# Editing a minibinder against a PqqD family chaperone

The site posed a mixed chemical problem. It offered a strand edge with backbone groups available for hydrogen bonding, nonpolar side chains on the neighboring strands and helices, and charges of both signs around them. A binder had to cover the nonpolar surface without stranding polar groups away from water.

The target was a lasso peptide biosynthesis PqqD family chaperone from Exiguobacterium, possibly a single domain of it. Every gain, loss and unchanged result below was a computational estimate, as was every structure.

Target sequence: MMETLKANRKFLRKEDILASEMDGELVMMSVTQGKYFSIGQSGVAIWGLLDQERTITELVHLLQERYEVDEETCRTEVTRFIELLVQKELVEVK

Starting minibinder, 75 residues: MSALEKLREKAIKVTKFILRELGYKNFTVDYDDDDPNFFLITAVDDDGEEVVAEVELPGVNSPFNLIVIDIKPIN

Here is the predicted structure of the unmutated complex.
């Protein structure tokens, strides 16, 4: 069951998530859920950008400043990833 | 090696790392024949206490490879 994300909704990583880098990947623990999560190197940049409230469009534009990726592809991938992070309660919707 | 097999190997390494940091050893990996994106790792600590890590791999279209690891006692 997917939630439609609007361009003006903001997303923020949750404060109860402890994160540490291992072999270039991010290992996260949700203190509230008592579960661990791991994401690959490309997701580390998105996680870092979510230390403040940001919209999908803001995330896409910041990633395009760092990486050579077209906007539409980046938006699709970021949107899918953010939806997953919200579903897993790693990121909150503001 | 397929993309799924590479991701599984990485997930095993990450899960073993977490389990070792928690004091567990002697890992046994059990695959689910019906769900290739899910597997278990069983481990034991120095006191003989056993845990199972339930590991869920991301779908094939995830460029960020979110792996979910849920560690539970066996007793």
């Amino acid at each position: 069951m997917m939630e439609t994300l609007k361009a003006n909704r903001k997303f923020l990583r949750k404060e109860d998530i402890l994160a540490s880098e291992m072999d270039g990947e991010l290992v996260m623990m949700s203190v509230t859920q008592g579960k661990y999560f791991s994401i690959g190197q490309s997701g580390v940049a998105i996680w870092g950008l979510l230390d403040q409230e940001r919209t999908i469009t803001e995330l896409v534009h910041l990633l395009q400043e760092r990486y050579e990726v077209d906007e539409e592809t980046c938006r699709t991938e970021v949107t899918r990833f953010i939806e997953l992070l919200v579903q897993k309660e790693l990121v909150e919707v503001k | 090696m397929s993309a799924l097999e590479k991701l599984r190997e990485k997930a095993i390494k990450v899960t073993k790392f977490i389990l070792r940091e928690l004091g567990y050893k002697n890992f046994t990996v059990d695959y689910d024949d019906d769900d290739p994106n899910f597997f278990l790792i069983t481990a034991v600590d120095d006191d003989g206490e056993e845990v199972v890590a339930e590991v869920e791999l991301p779908g094939v279209n995830s460029p960020f490879n979110l792996i979910v690891i849920d560690i539970k006692p066996i007793n």

In the starting model, binder strand 4 paired with the backbone of target Y36 and S38. Binder helix 1 lay against target M22, E25, V27 and Y36, and the loop before strand 4 reached the target's helices. A script chose the edits and applied them to the parent, meaning the best design up to that point. Edited positions always belonged to the binder.

## Trial 1: N61D, P63T, I71W

In the loop, N61 had made a backbone hydrogen bond to target R80, and P63 had rested on target E77. On strand 4, I71 had touched target Y36. Together, N61D, P63T and I71W gave a large predicted loss, and the starting design remained the parent.

The variant could not be placed reliably on the target. An added acid near target E77 or an oversized ring on the pairing strand might have interfered, but the effects could not be separated.

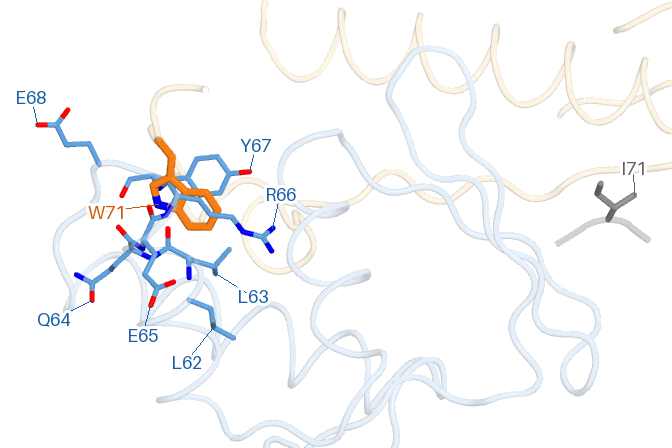
I71W, with the variant laid onto the earlier pose, showing the old side chain in gray, the new one in orange and target residues L62 through E68 in blue. In every panel, a dashed line is a polar contact in that particular model; the description keeps to bonds found in a majority of the models.

## Trial 2: A11G

A11G removed a methyl group from a helix 1 position that had no persistent contact with the target. Computed binding went up, and the variant became the parent.

G11 made no lasting contact either, but binder V14 gained packing against target S38 while binder I67 lost it. Glycine usually destabilizes helices; here it may have let the helix settle differently.

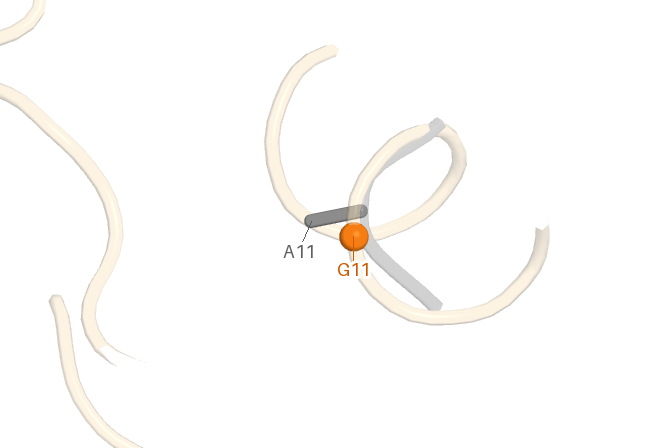
A11G, with no target residue near enough to be drawn.

## Trial 3: I69M, D70Q

I69M and D70Q changed neighbors on strand 4. I69 had packed against target Y36 and paired with its backbone, while D70 had leaned on target K35. The predicted effect was neutral, so the parent was kept.

M69 preserved both interactions and also reached target F37 and S38, and Q70 still touched target K35. Wider contact brought no net benefit, and the negative charge at position 70 appeared dispensable in this combination.

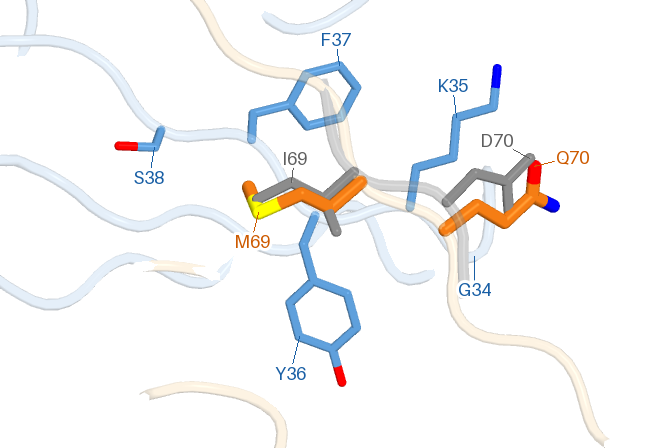
I69M and D70Q beside target G34, K35, Y36, F37 and S38.

## Trial 4: L66D

L66D put an acid on strand 4 where leucine had nestled among target F37, I39, L84 and K88. Computed binding went down sharply, and the edit was dropped.

No dependable bound arrangement emerged. The likely cause was the cost of stripping water from a carboxylate in a mostly nonpolar hollow, added to the loss of leucine's packing.

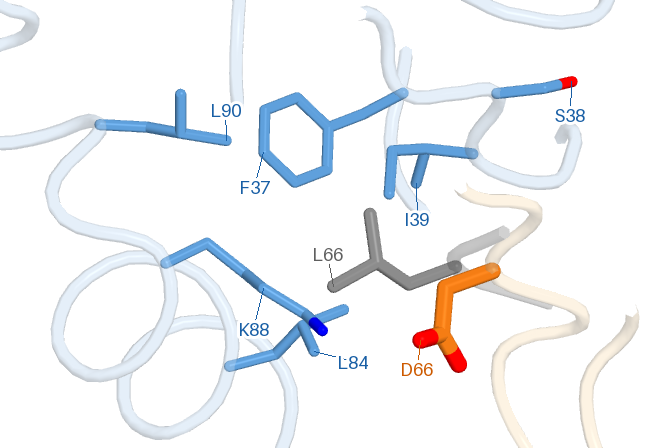
L66D with target F37, I39, L84, K88 and L90.

## Trial 5: N61Y, F64L

N61Y and F64L both altered the loop. N61 had no stable contact in this parent, whereas F64 had touched target S42, G43, I46, E77 and F81 and bonded backbone to backbone with target G40. The pair was superior by the score and was carried forward.

L64 gave up target G40 and G43 but kept the rest, and Y61 found no steady partner. Binder P63 lost a backbone hydrogen bond to target S42, while binder S62 gained a hydrogen bond to target R80 and binder L66 reached target L85 and L90. The loop may have reseated favorably, though neither edit could be credited alone.

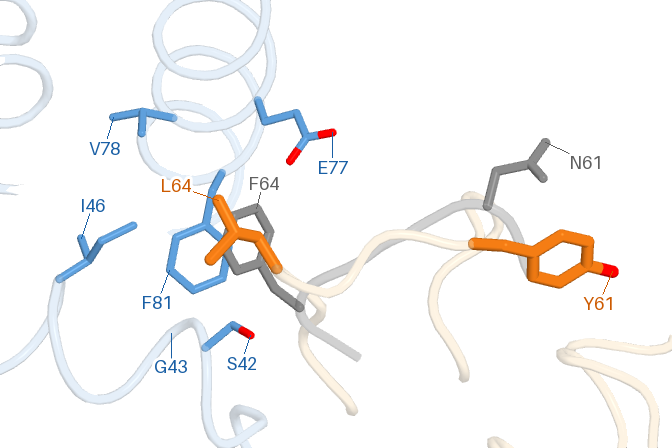
F64L and N61Y with target S42, G43, I46, E77, V78 and F81.

## Trial 6: V14W, I18M

On helix 1, V14W replaced a valine that had touched target M22 and S38, and I18M replaced an isoleucine lying against target V27 and Y36. The predicted effect was strongly negative, and neither edit was kept.

W14 added contact with target E25 and V27, including a hydrogen bond to E25. M18 kept the same partners, and binder V60 met target R80. These contacts did not explain the loss, although fitting tryptophan may have strained the helix's placement.

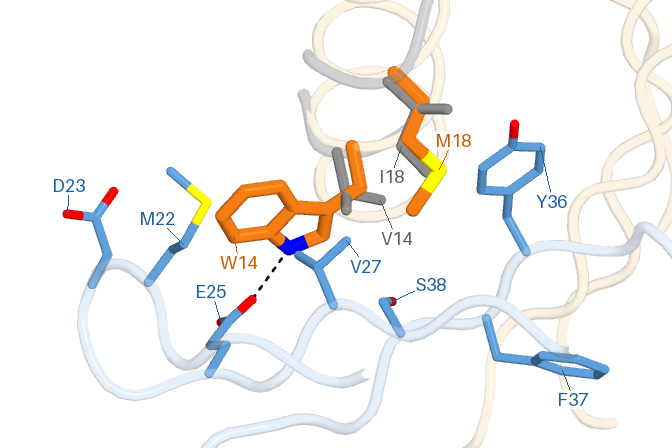
V14W and I18M facing target M22, E25, V27, Y36 and S38.

## Trial 7: I18V, Y61N, L64F

Y61N and L64F restored the original loop, while I18V shortened a helix 1 side chain. Y61 had lacked a steady partner, L64 had touched target S42, I46, E77 and F81, and I18 had spanned target V27 and Y36. The variant was inferior by the score and was set aside.

V18 no longer reached target V27. The loop's backbone bonds to target G40 and S42 returned, but the contacts gained by binder S62 and L66 in trial 5 disappeared. Either the loop reversal or the shorter side chain could have been responsible.

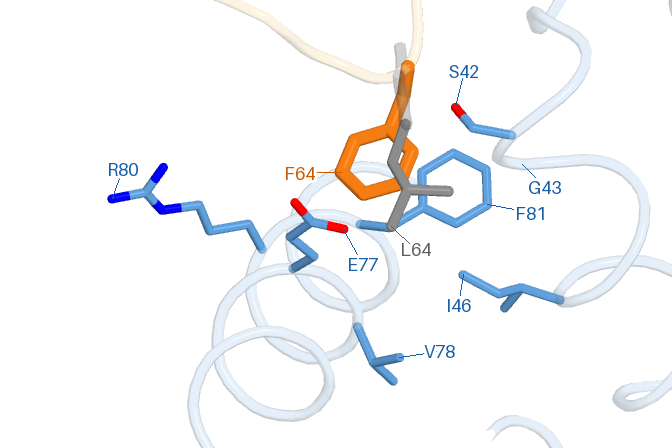
L64F among target S42, I46, E77, R80 and F81.

## Trial 8: I18W

I18W placed a bulky indole on helix 1, where isoleucine had met target V27 and Y36. A large predicted loss followed, leaving the parent in place.

W18 kept those partners and added target M28 and M29. Across the interface, however, binder S62, L64 and L66 lost their respective contacts with target R80, E77 and L85. The ring may have tilted the binder away from its fit against the target's helices.

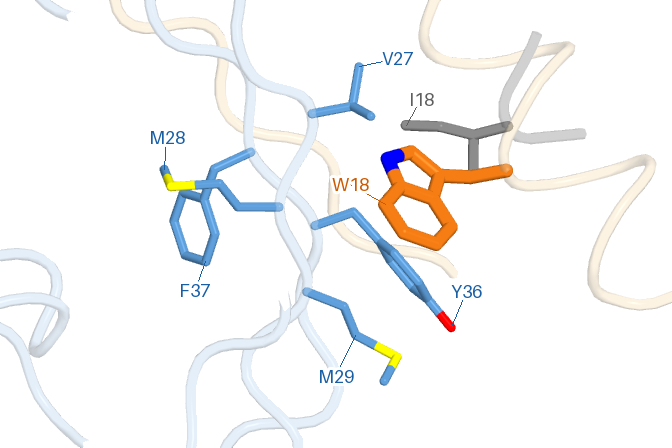
I18W beside target V27, M28, M29, Y36 and F37.

## Trial 9: N65Q

N65Q added a methylene to a loop residue that had only grazed target S38, I39, G40 and F81. Computed binding went down steeply, so asparagine stayed.

Q65 remained marginal to the interface, but binder S62 lost its bond to target R80, and binder L64 traded target S42 and I46 for L84. Position 65 probably acted through the shape of the loop.

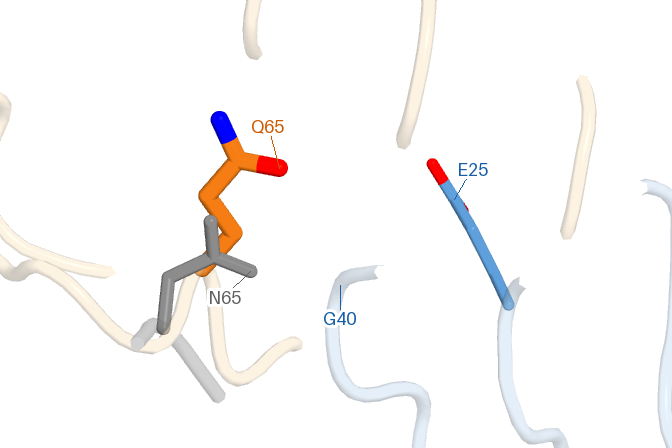
N65Q with target E25 and G40.

## Trial 10: P63L, L66V, I67M

P63L, L66V and I67M spanned the loop and strand 4. P63 had brushed target S42, L66 had sat among target F37, I39, L84, L85, K88 and L90, and I67 had paired with the backbone of target S38. By the score, the combination was far inferior, and it was discarded.

L63 and M67 behaved like their predecessors, but V66 fell short of target L85, K88 and L90. Binder V14 also lost target S38. An underfilled hollow was a plausible cause, though L66V was not tested alone.

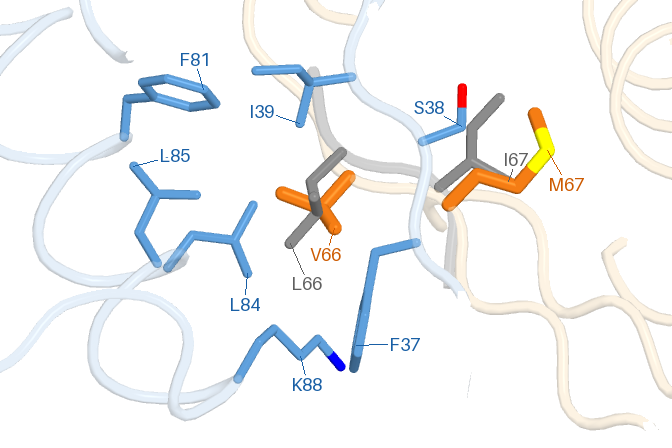
L66V and I67M with target F37, S38, I39, L84, L85 and K88.

## Trial 11: F17N

F17N exchanged a helix 1 aromatic ring, which had rested on target M22, for a small amide. The predicted loss was large, and the parent stood.

N17 still touched target M22 and formed a hydrogen bond to target D23, but binder V14 lost target M22 and binder S62 lost target R80. A hydrogen bond competing with water probably could not replace the ring's packing against methionine.

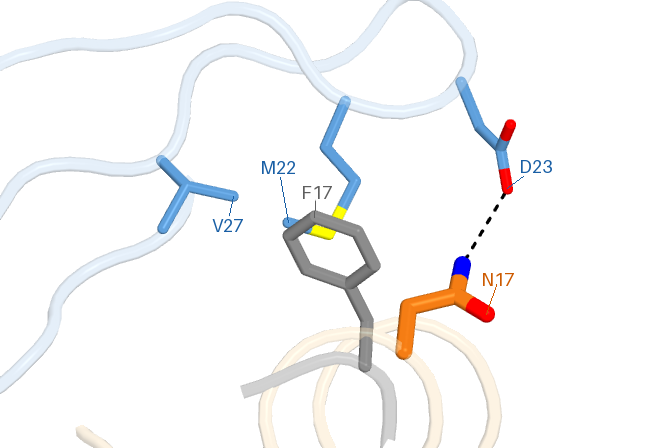
F17N near target M22, D23 and V27.

## Trial 12: S62D

S62D introduced a negative charge where the loop serine had hydrogen-bonded to target R80. Its predicted effect was strongly negative, and serine was retained.

Although aspartate can pair with arginine, D62 held no consistent contact. Binder L64 also left target S42, I46 and E77 and met L84. Repulsion from target E77 or a changed loop conformation may have outweighed any attraction.

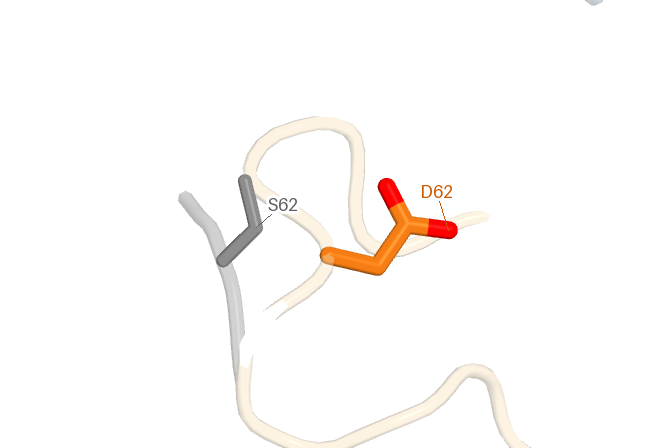
S62D, with the old binder laid onto the new pose and no target residue close enough to draw.

## Trial 13: L64I, L66F

L64I moved the branch point of the loop side chain touching target S42, I46, E77 and F81. L66F enlarged the strand 4 residue in the hollow around target F37 and L84. Computed binding went far down, and both edits were dropped.

I64 retained only target F81, while F66 kept leucine's partners and added F81. Binder N65 gained a backbone bond to target G40, but binder S62 and V68 lost target R80 and K88, respectively. Poor fit at 64, crowding at 66, or both could have explained the result.

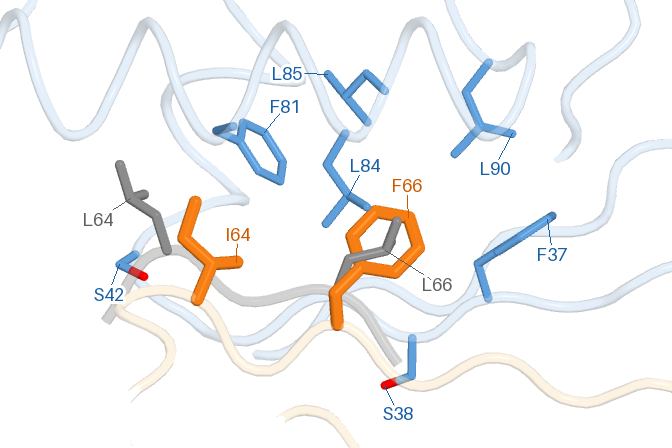
L66F and L64I with target F37, S42, F81, L84, L85 and L90.

## Trial 14: K10R, P58F, D70N

K10R changed the helix 1 lysine that had formed a salt bridge with target E25. P58F replaced a strand 3 proline with no regular target contact, and D70N neutralized the strand 4 residue beside target K35. The result was a predicted gain, and all three edits entered the parent.

R10 and N70 preserved the earlier interactions, while F58 newly covered target L84 and K88. Binder I67 regained packing with target S38, and binder L66 lost target I39. The added nonpolar contact at 58 was a plausible source of the gain, but it was not isolated.

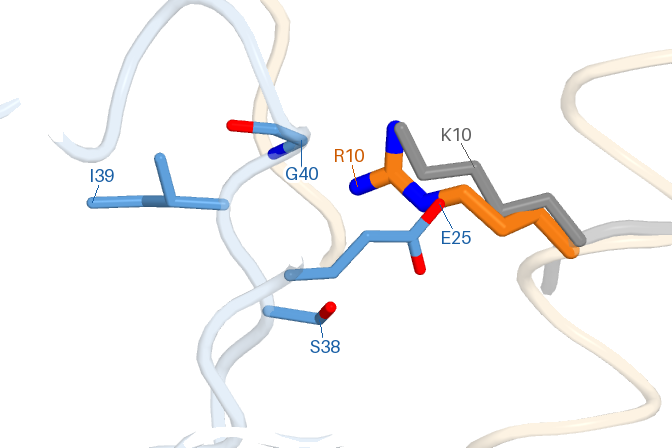
K10R with target E25, S38, I39 and G40.

## Trial 15: I18L, V68K

I18L reshaped the helix 1 side chain against target V27 and Y36. V68K added a charge on strand 4, where valine had touched target F37 and K88. Computed binding stayed about level, and the parent was unchanged.

L18 kept both partners, and binder V14 gained target V27. K68 lay along target K35 and F37, close to the like charge of target K88. Lysine's hydrocarbon stem may have stood in for valine, though opposing effects could also have canceled.

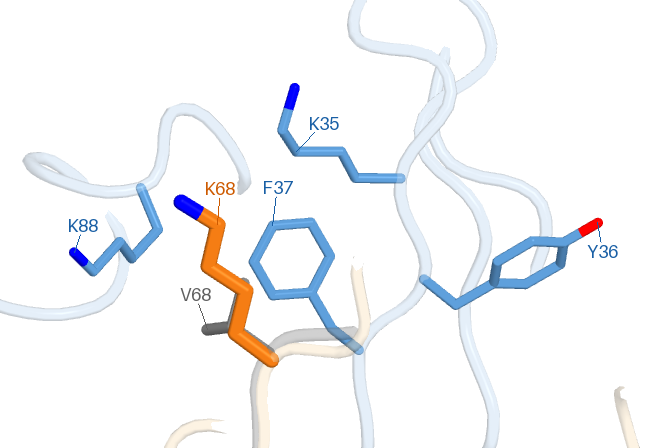
V68K beside target K35, Y36, F37 and K88.

## Trial 16: R10K, E50R, N65P

R10K restored lysine opposite target E25, and E50R reversed a strand 3 charge with no steady target partner. N65P stiffened the loop at a residue that had skimmed target S38, I39, G40 and F81. There was no clear predicted gain or loss, and the edits were not adopted.

K10 kept the salt bridge, R50 stayed unengaged and P65 made only glancing contact. Binder P63 gained target E77, while binder L66 lost target K88 and L90. Proline, unlike glutamine earlier, seemed compatible with a workable loop shape in this setting.

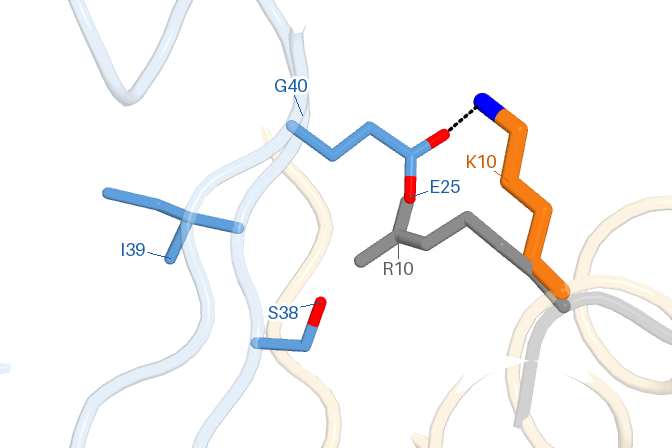
R10K near target E25, S38, I39 and G40.

## Trial 17: V14M, I69D

V14M lengthened the helix 1 residue against target M22 and S38. I69D put an acid on strand 4, where isoleucine had packed and paired with target Y36. The variant proved far inferior by the score and was not kept.

Its position on the target was too uncertain to assign contacts. Aspartate forms strands poorly and would remove nonpolar cover from the tyrosine, but extra bulk at 14 might also have contributed.

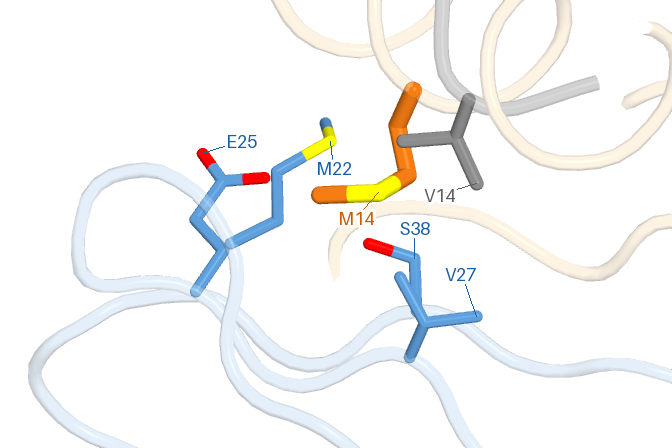
V14M with target M22, E25, V27 and S38.

## Trial 18: R10K, I74L

R10K again changed the salt-bridge partner of target E25, this time with I74L at a loop position lacking sustained target contact. The predicted effect was roughly neutral, and the parent was retained.

K10 maintained the bridge, L74 stayed unengaged, and binder L66 lost target L90. Together with trial 16, this suggested that either basic residue served at position 10.

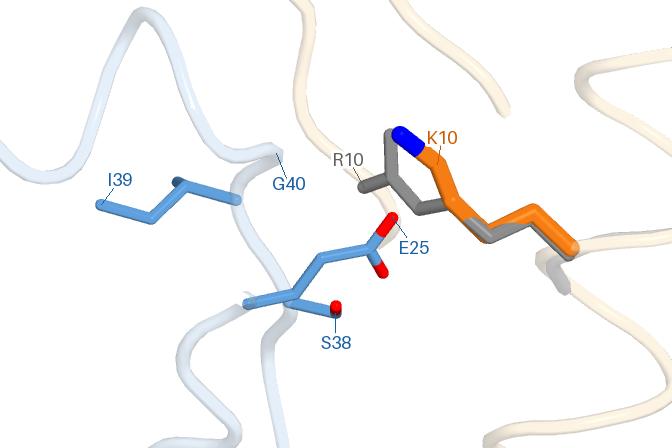
R10K alongside target E25, S38, I39 and G40.

## The resulting design

The best design came from trial 14 and carried K10R, A11G, P58F, N61Y, F64L and D70N. It was far superior to the start by the score, and its interface was predicted with confidence.

Final sequence: MSALEKLRERGIKVTKFILRELGYKNFTVDYDDDDPNFFLITAVDDDGEEVVAEVELFGVYSPLNLIVINIKPIN

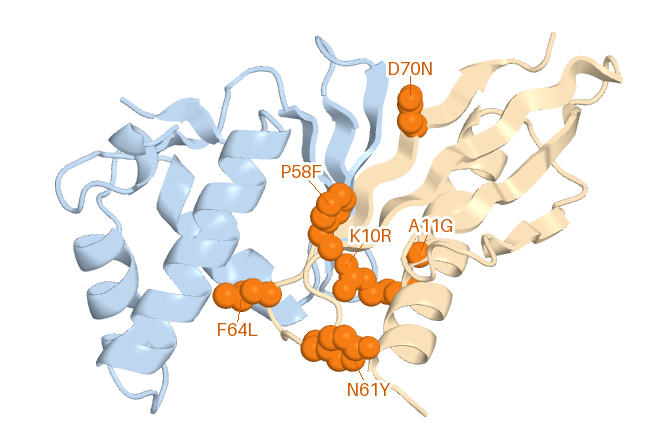
The whole final complex, with the target in pale blue, the binder in pale orange and side chains that differ from the start as orange spheres.

## What the predictions favored

The predictions favored a binder strand pairing through I67 and I69 with target S38 and Y36, flanked by closely fitted nonpolar side chains. Leucine at binder position 66 suited the hollow around target F37, L84, L85 and L90, with binder F58 covering adjacent surface. Position 69 accommodated isoleucine or methionine, and position 70 an amide.

In the binder loop, the favored arrangement had leucine at 64 against target I46 and F81, and serine at 62 hydrogen-bonding to target E77 and R80. On helix 1, it had glycine at 11, compact valine at 14, an aromatic ring at 17 against target M22, and isoleucine or leucine at 18. Basic residues at 10 and 13 met target E25 and D23, although position 13 was never varied.

The predictions argued against aspartate at binder position 62 or 66, tryptophan at 18, asparagine at 17 and glutamine at 65. Combined edits also cast doubt on larger residues at 14, valine or phenylalanine at 66, and aspartate at 69. Overall, computed binding favored side chains sized to their sites that left the loop's fit intact, and extra contacts from added bulk often brought no benefit.